# Side-chain swaps in an antibody Fv against a DUF4160 protein

The target was a bacterial DUF4160 domain-containing protein. Its site comprised several strands, nearby loops, the N-terminus and a helical patch.

Target sequence: MPTILIKDGFKFFFYANEHLPKHIHVAKAENFAKIDLNKLRITENHFNNRELKQVLEITRENKEYFLRRWNEYFKGKESQF

Starting Fv: VH: QVQLQESGPGLVKPSETLSLTCTVSGFSVRGSLLHWVRQAPGKGLEWLGVIFGKRKPVYNTPFTSRLTISVDTSKNQFSLKLSSVTAADTAVYYCARETGDGFGHWGQGTLVTVSS VL: EIVLTQSPDFQSVTPKEKVTITCRASQSVNTNLHWYQQKPDQSPKLLIKHASTLVSGIPSRFSGSGSGTDFTLTINSLEAEDAATYYCQQLEDSPYTFGQGTKLEIK

Predicted structure:
């Protein structure tokens, strides 16, 4: 899976076979989350509240970059939605 | 603490289905990217596919019609089935775990021989 | 499909010498390139993640560098236990691929 960003031990990545809406996965140690990129909302969460706040802030700060990398990585695949 | 262990028949007849199970401990199958990799005797590593939780698996192109990867969360296991095998499918099969950092944990591998 | 080409395929090396192994990708993998060591009859072992980050517990004589298409694994002072086959791997785009391997032997 392409790792898009590593910050504060959080690894942000895309799964290679995804569907809309545009989202990013994040992992640290045993925990993970899934974040809707356009809405900046958690759709799956296994982090504690402190870590979740960190994850959302990093995502907000990098939203434009993550959306650009999504569009580049899944170019041509969006017509199937 | 984190462990993966492959199991299944070591000998499979041509045209039949190769079936392997990876039993994991120290983590949940739902929370990890879970891969199958194989290595033919004396050859390099070949990636077969990945599954993440209950999402649709991603397969290497030559295997899309023959390969099925699945997860059993109740047993903390994931499995590989490869149909219509030939001698070219003889290899050591590995299961491996990723969390965005390459494959940090591997099973010990199991040799599967395809022979009449 | 991203093809990874390693060089050399094989090298016989004297202990204490510096060893350099290269991995060239057919298109950019950014920094999503990882290095593995595999000894005979063993599973691969992750050495370097994300081109240059040393995995915890791996000796500091190992290092990695590069981004995009050109990557290098360096063993700064070879030890006898470093005799193994080394693989690069890209996780940028599916299908995920390994290099063909580089076998190191001790003279």
């Amino acid at each position: 899976m392409p790792t898009i960003l590593i910050k504060d031990g959080f690894k942000f990545f895309f799964y290679a076979n995804e569907h809309l809406p545009k989202h990013i996965h994040v992992a640290k140690a045993e925990n993970f989350a899934k974040i809707d990129l356009n809405k900046l909302r958690i759709t799956e969460n296994h982090f504690n509240n402190r870590e979740l706040k960190q994850v959302l802030e990093i995502t907000r700060e990098n939203k434009e970059y993550f959306l650009r990398r999504w569009n580049e990585y899944f170019k041509g695949k969006e017509s199937q939605f | 603490q984190v462990q993966l262990q492959e199991s299944g028949p070591g000998l499979v007849k041509p045209s039949e289905t190769l079936s392997l199970t990876c039993t994991v401990s120290g983590f949940s199958v739902r929370g990890s990217l879970l891969h199958w990799v194989r290595q033919a005797p004396g050859k390099g590593l070949e990636w077969l596919g990945v599954i993440f939780g209950k999402r649709k698996p991603v397969y290497n192109t030559p295997f899309t019609s023959r390969l099925t990867i699945s997860v059993d969360t109740s047993k903390n296991q994931f499995s590989l089935k490869l149909s219509s095998v030939t001698a070219a499918d003889t290899a050591v099969y590995y299961c491996a775990r990723e969390t965005g950092d390459g494959f940090g944990h591997w099973g010990q591998g199991t040799l599967v021989t395809v022979s009449s | 499909e991203i093809v990874l080409t390693q060089s050399p395929d094989f090298q016989s090396v004297t202990p204490k010498e510096k060893v350099t192994i290269t991995c060239r990708a057919s298109q950019s993998v950014n920094t999503n390139l990882h290095w593995y060591q595999q000894k005979p009859d063993q599973s691969p072992k992750l050495l370097i993640k994300h081109a240059s980050t040393l995995v915890s517990g791996i000796p500091s004589r190992f290092s990695g560098s590069g981004s995009g298409t050109d990557f290098t694994l360096t063993i700064n002072s070879l030890e006898a236990e470093d005799a193994a086959t080394y693989y690069c791997q890209q996780l940028e785009d599916s299908p995920y691929t390994f290099g063909q391997g580089t076998k190191l032997e001790i003279k």

All structures and binding outcomes here were computed, not measured. HC and LC mark the antibody's heavy and light chains, numbered sequentially; residues without a chain label belong to the target. Each design was built on and compared with the best so far, the baseline.

## LC p.Asn30His + LC p.Tyr96Glu

LC Asn30 grazed Arg69, and LC Tyr96 rested against Met1. Predicted binding improved, and both swaps entered the baseline. LC His30 leaned on Arg69, LC Glu96 hydrogen-bonded to the Met1 backbone, and LC Asp93 gained a salt bridge with Lys77. An acid may suit the target's N-terminus, although neither swap was tested alone.

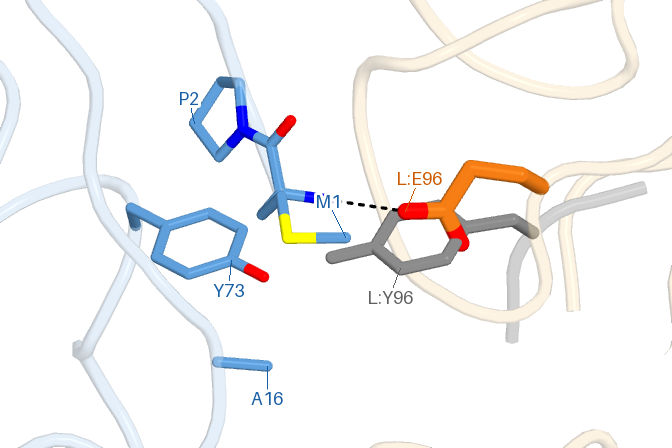
LC p.Tyr96Glu near Met1 and Pro2, with the old side chain gray, the new one orange and target residues blue. Dashes in these pictures mark polar contacts in a single prediction; some don't hold up in repeat predictions, and the text doesn't count them.

## HC p.Ser28Asn + HC p.Val50Met

HC Ser28 contacted Glu30, and HC Val50 contacted Met1. Predicted binding was essentially unchanged, so the baseline stood. HC Met50 additionally reached Tyr15, while HC Asn28 only brushed Glu30; gain and loss may have cancelled.

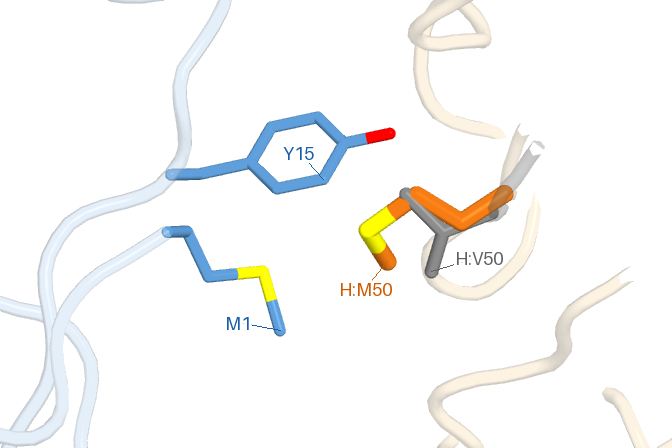
HC p.Val50Met beside Met1 and Tyr15.

## HC p.Arg30Ile + HC p.Pro57Tyr

HC Arg30 lay against Phe32 and His46, while HC Pro57 skimmed Tyr15. The design scored far below the baseline and was dropped. It could not be placed reliably, so contacts offered no explanation. Losing arginine's reach or proline's rigidity may have mattered.

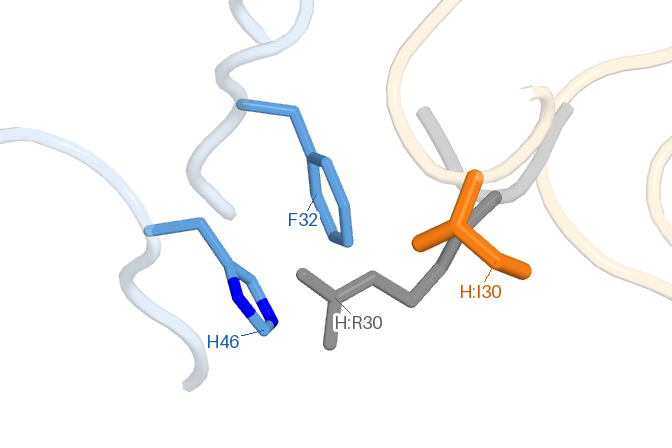
HC p.Arg30Ile with Phe32 and His46.

## HC p.Pro57Ser + HC p.Arg97His

HC Pro57 and HC Arg97 lightly touched Tyr15 and Ala29, respectively. The modelled interface deteriorated, and neither swap was kept. Both new residues hydrogen-bonded to those partners, but HC Arg55 lost its packing against Tyr15 and His25. Proline may have held that loop in shape.

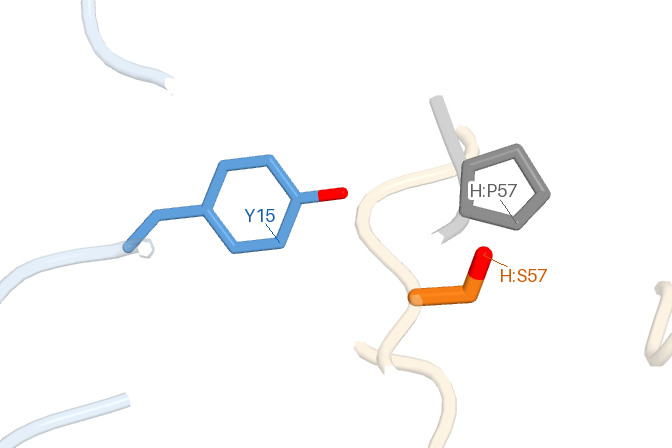
HC p.Pro57Ser next to Tyr15.

## LC p.Asn32Ile + LC p.Leu91Phe

LC Asn32 hydrogen-bonded to the Thr3 backbone, and LC Leu91 grazed Met1 and Pro2. The predicted effect was negative, leaving the baseline in place. LC Ile32 merely packed against Thr3, although the LC Phe91 backbone bonded to it. Contacts with Phe32, Arg69 and Tyr73 were lost, possibly outweighing gains elsewhere.

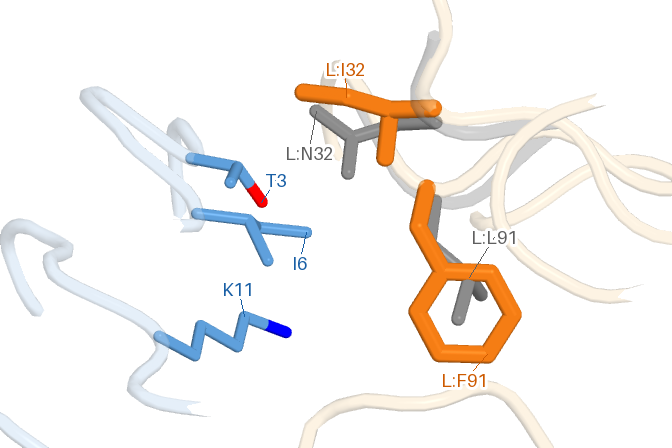
LC p.Asn32Ile + LC p.Leu91Phe near Thr3, Ile6 and Lys11, with the old binder overlaid on the new pose.

## HC p.Gly31Tyr + HC p.Phe52Lys

HC Gly31 brushed Ala27, Glu30 and Phe32, while HC Phe52 nestled among Phe13, Tyr15, His25 and Phe32. Predicted binding was sharply reduced, and the pair was discarded. No dependable complex emerged. Lysine probably suited the aromatic cluster poorly, and tyrosine may have lacked room.

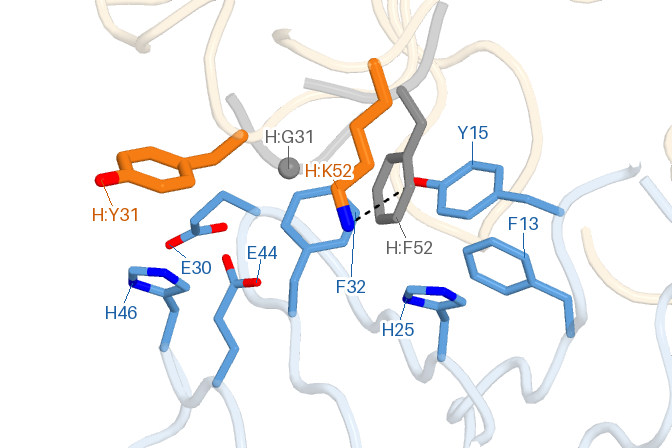
HC p.Gly31Tyr + HC p.Phe52Lys with Phe13, Tyr15, His25, Glu30 and Phe32.

## HC p.Phe52Arg + HC p.Arg97Lys

HC Phe52 occupied the aromatic cluster, whereas HC Arg97 just reached Ala29. The modelled interaction became much weaker, and the baseline was retained. The binder's placement was uncertain. A charge replacing the phenyl ring was again a plausible cause, though not an isolated one.

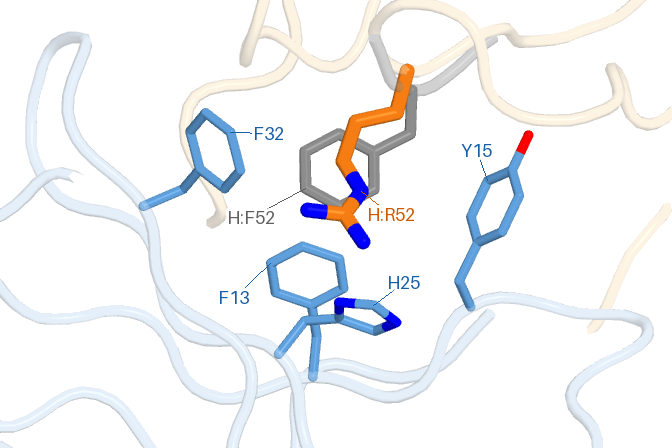
HC p.Phe52Arg overlaid on the earlier pose, among Phe13, Tyr15, His25 and Phe32.

## LC p.Asn32Leu

LC Asn32, hydrogen-bonded to the Thr3 backbone, was swapped alone. This design scored below the baseline and was set aside. LC Leu32 packed against Thr3 and Ile6, but contacts with Phe32, Arg69 and Tyr73 disappeared, as with isoleucine. Despite new backbone bonds to Thr3 elsewhere, the amide's own bond seemed important for positioning the Fv.

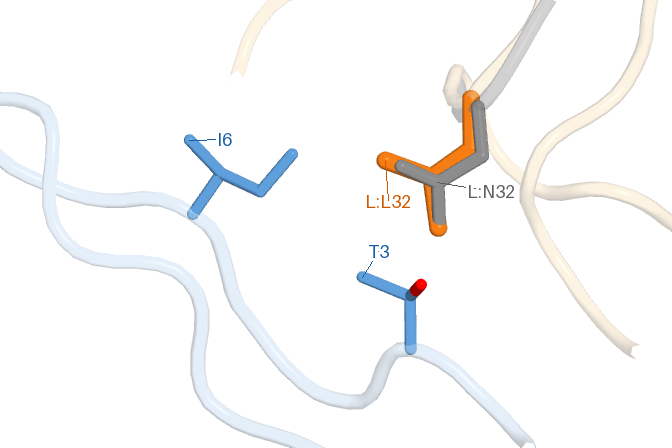
LC p.Asn32Leu beside Thr3 and Ile6, with the old binder overlaid on the new pose.

## HC p.Gly31Met + HC p.Val50Glu

HC Gly31 skirted Ala27, Glu30 and Phe32, and HC Val50 met Met1. The predicted effect was strongly negative, so neither swap advanced. No trustworthy pose was obtained. Crowding at the glycine site or burial of an acid against methionine could have been responsible.

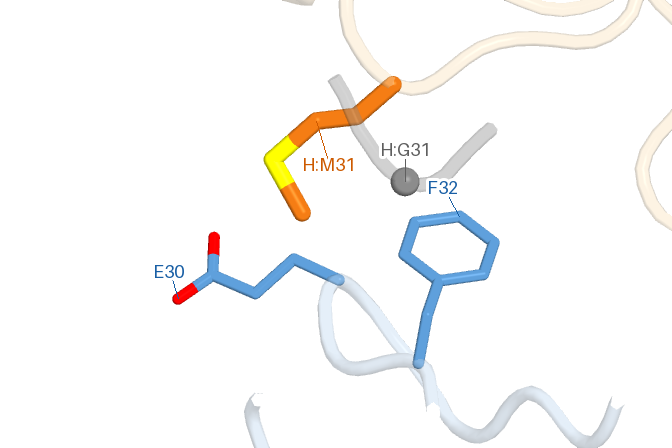
HC p.Gly31Met near Glu30 and Phe32.

## LC p.Leu91Tyr + LC p.Ser94Tyr

LC Leu91 made glancing contact with Met1 and Pro2, as did LC Ser94 with Met1, Ala16 and Tyr73. Predicted binding was reduced, and the baseline held. LC Tyr91 remained peripheral, while LC Tyr94 packed against Met1 and Ala16 and bonded to the Met1 backbone. These added contacts did not explain the decline.

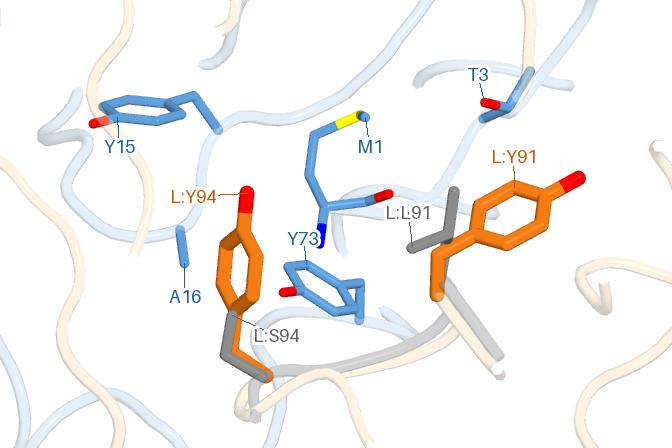
LC p.Leu91Tyr + LC p.Ser94Tyr with Met1, Thr3, Ala16 and Tyr73.

## HC p.Phe27Leu

HC Phe27 had no consistent target contact. With leucine, the modelled interaction grew stronger, and this design became the baseline. HC Leu27 settled against Ala29 and Glu30, while the backbones of HC Ser28 and HC Lys56 gained hydrogen bonds to Glu30 and Asn17, respectively. The smaller side chain probably let its loop fit more closely.

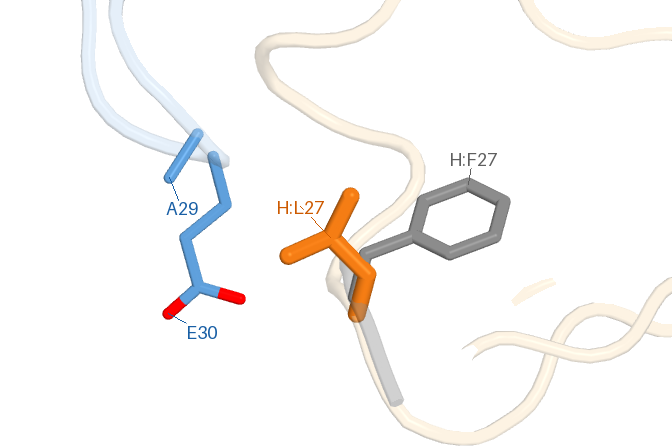
HC p.Phe27Leu beside Ala29 and Glu30.

## HC p.Leu27Phe + HC p.Lys56Asp

HC Leu27 contacted Ala29 and Glu30; HC Lys56 lay along Asn17 and bonded through its backbone to Tyr15 and Asn17. The modelled interface deteriorated, and both swaps were rejected. HC Phe27 again lacked steady contact, HC Ser28 released Glu30, and HC Asp56 kept only the Tyr15 bond. The reversal apparently undid the earlier loop fit.

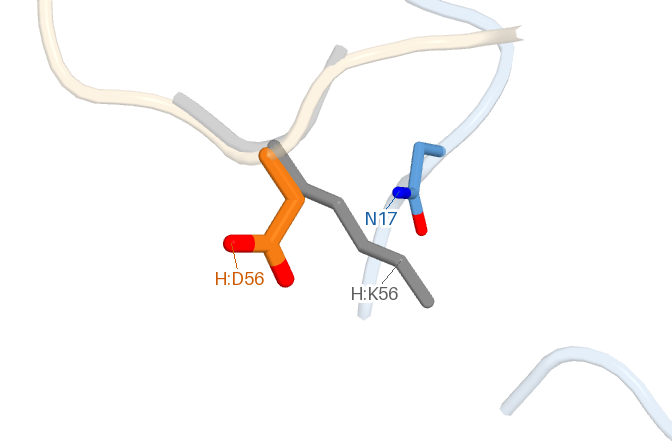
HC p.Lys56Asp near Asn17.

## HC p.Asp101Ala + LC p.Ser94Ala

HC Asp101 sat against Ile6, and LC Ser94 grazed Met1, Ala16 and Tyr73. The design scored above the baseline and replaced it. HC Ala101 only brushed Ile6 and Lys11, and LC Ala94 only Met1, so contacts did not account for the gain. Removing polar groups beside hydrophobic residues may have lowered the cost of shedding water.

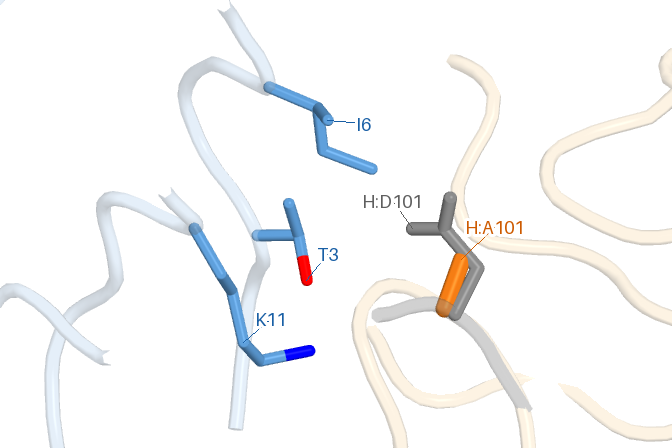
HC p.Asp101Ala with Thr3, Ile6 and Lys11.

## HC p.Lys56Asp

In this baseline, HC Lys56 bonded to Tyr15 through its backbone. The swap alone had a negative predicted effect and was not adopted. HC Asp56 preserved that bond, suggesting that charge reversal or altered loop shape was responsible.

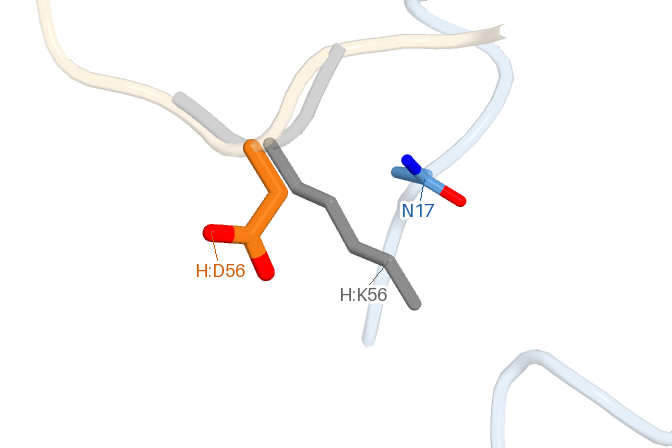
HC p.Lys56Asp shown with Asn17.

## HC p.Val58Tyr + HC p.Ala101Asp

HC Val58 fitted against Met1, Tyr15 and Ala16, while HC Ala101 skimmed Ile6 and Lys11. The modelled interaction weakened, and the baseline stayed. HC Tyr58 contacted Ala16 and Asn17 instead, and HC Asp101 touched Ile6 and hydrogen-bonded to Thr3. Either the lost valine packing or the restored charge could have been costly.

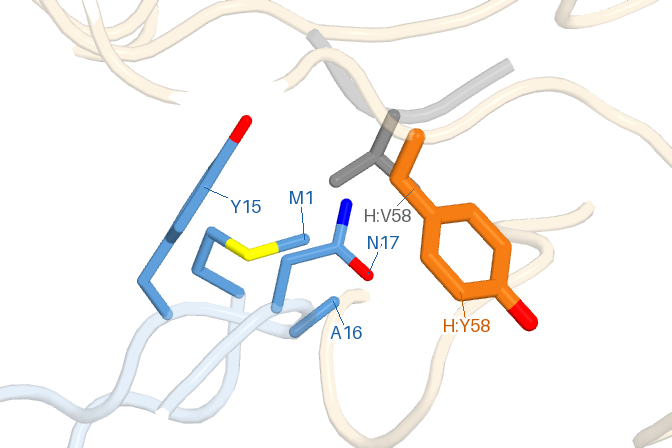
HC p.Val58Tyr among Met1, Tyr15, Ala16 and Asn17.

## LC p.Asn30His + LC p.Tyr96Glu + HC p.Phe27Leu + HC p.Asp101Ala + LC p.Ser94Ala

The best design combined these swaps, scored far above the start and had a confidently predicted interface.

Final Fv: VH: QVQLQESGPGLVKPSETLSLTCTVSGLSVRGSLLHWVRQAPGKGLEWLGVIFGKRKPVYNTPFTSRLTISVDTSKNQFSLKLSSVTAADTAVYYCARETGAGFGHWGQGTLVTVSS VL: EIVLTQSPDFQSVTPKEKVTITCRASQSVHTNLHWYQQKPDQSPKLLIKHASTLVSGIPSRFSGSGSGTDFTLTINSLEAEDAATYYCQQLEDAPETFGQGTKLEIK

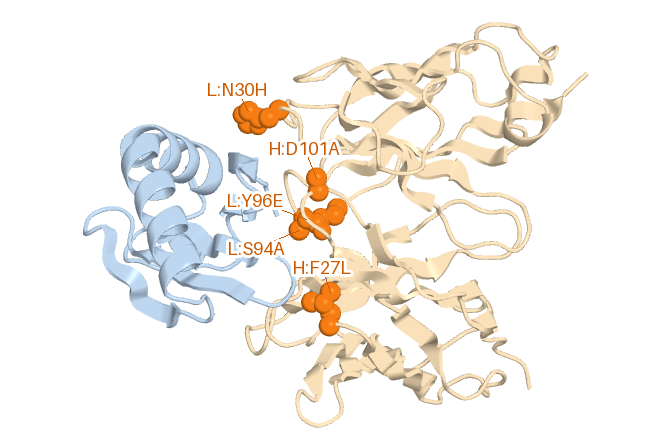
The whole final complex, with the target pale blue, the binder pale orange and swapped side chains as orange spheres.

The predictions favored a hydrophobic core, with aromatic HC Phe52 against Phe13, Tyr15, His25 and Phe32, flanked by aliphatic HC Leu33 and HC Val58. Single swaps gave the clearest evidence, supporting HC Leu27 beside Ala29 and Glu30, the LC Asn32 amide at Thr3, and lysine over aspartate at HC position 56. Paired swaps supported LC His30 at Arg69 with acidic LC Glu96 at Met1, and small side chains at HC position 101 and LC position 94. Salt bridges to Lys11, Glu44, Arg69 and Lys77 completed the modelled interface.

The predictions disfavored branched hydrophobic replacements for LC Asn32. With less certain attribution, they also argued against a positive charge replacing HC Phe52, added bulk at HC Gly31 or HC Val58, aromatics replacing LC Leu91, and loss of HC Pro57.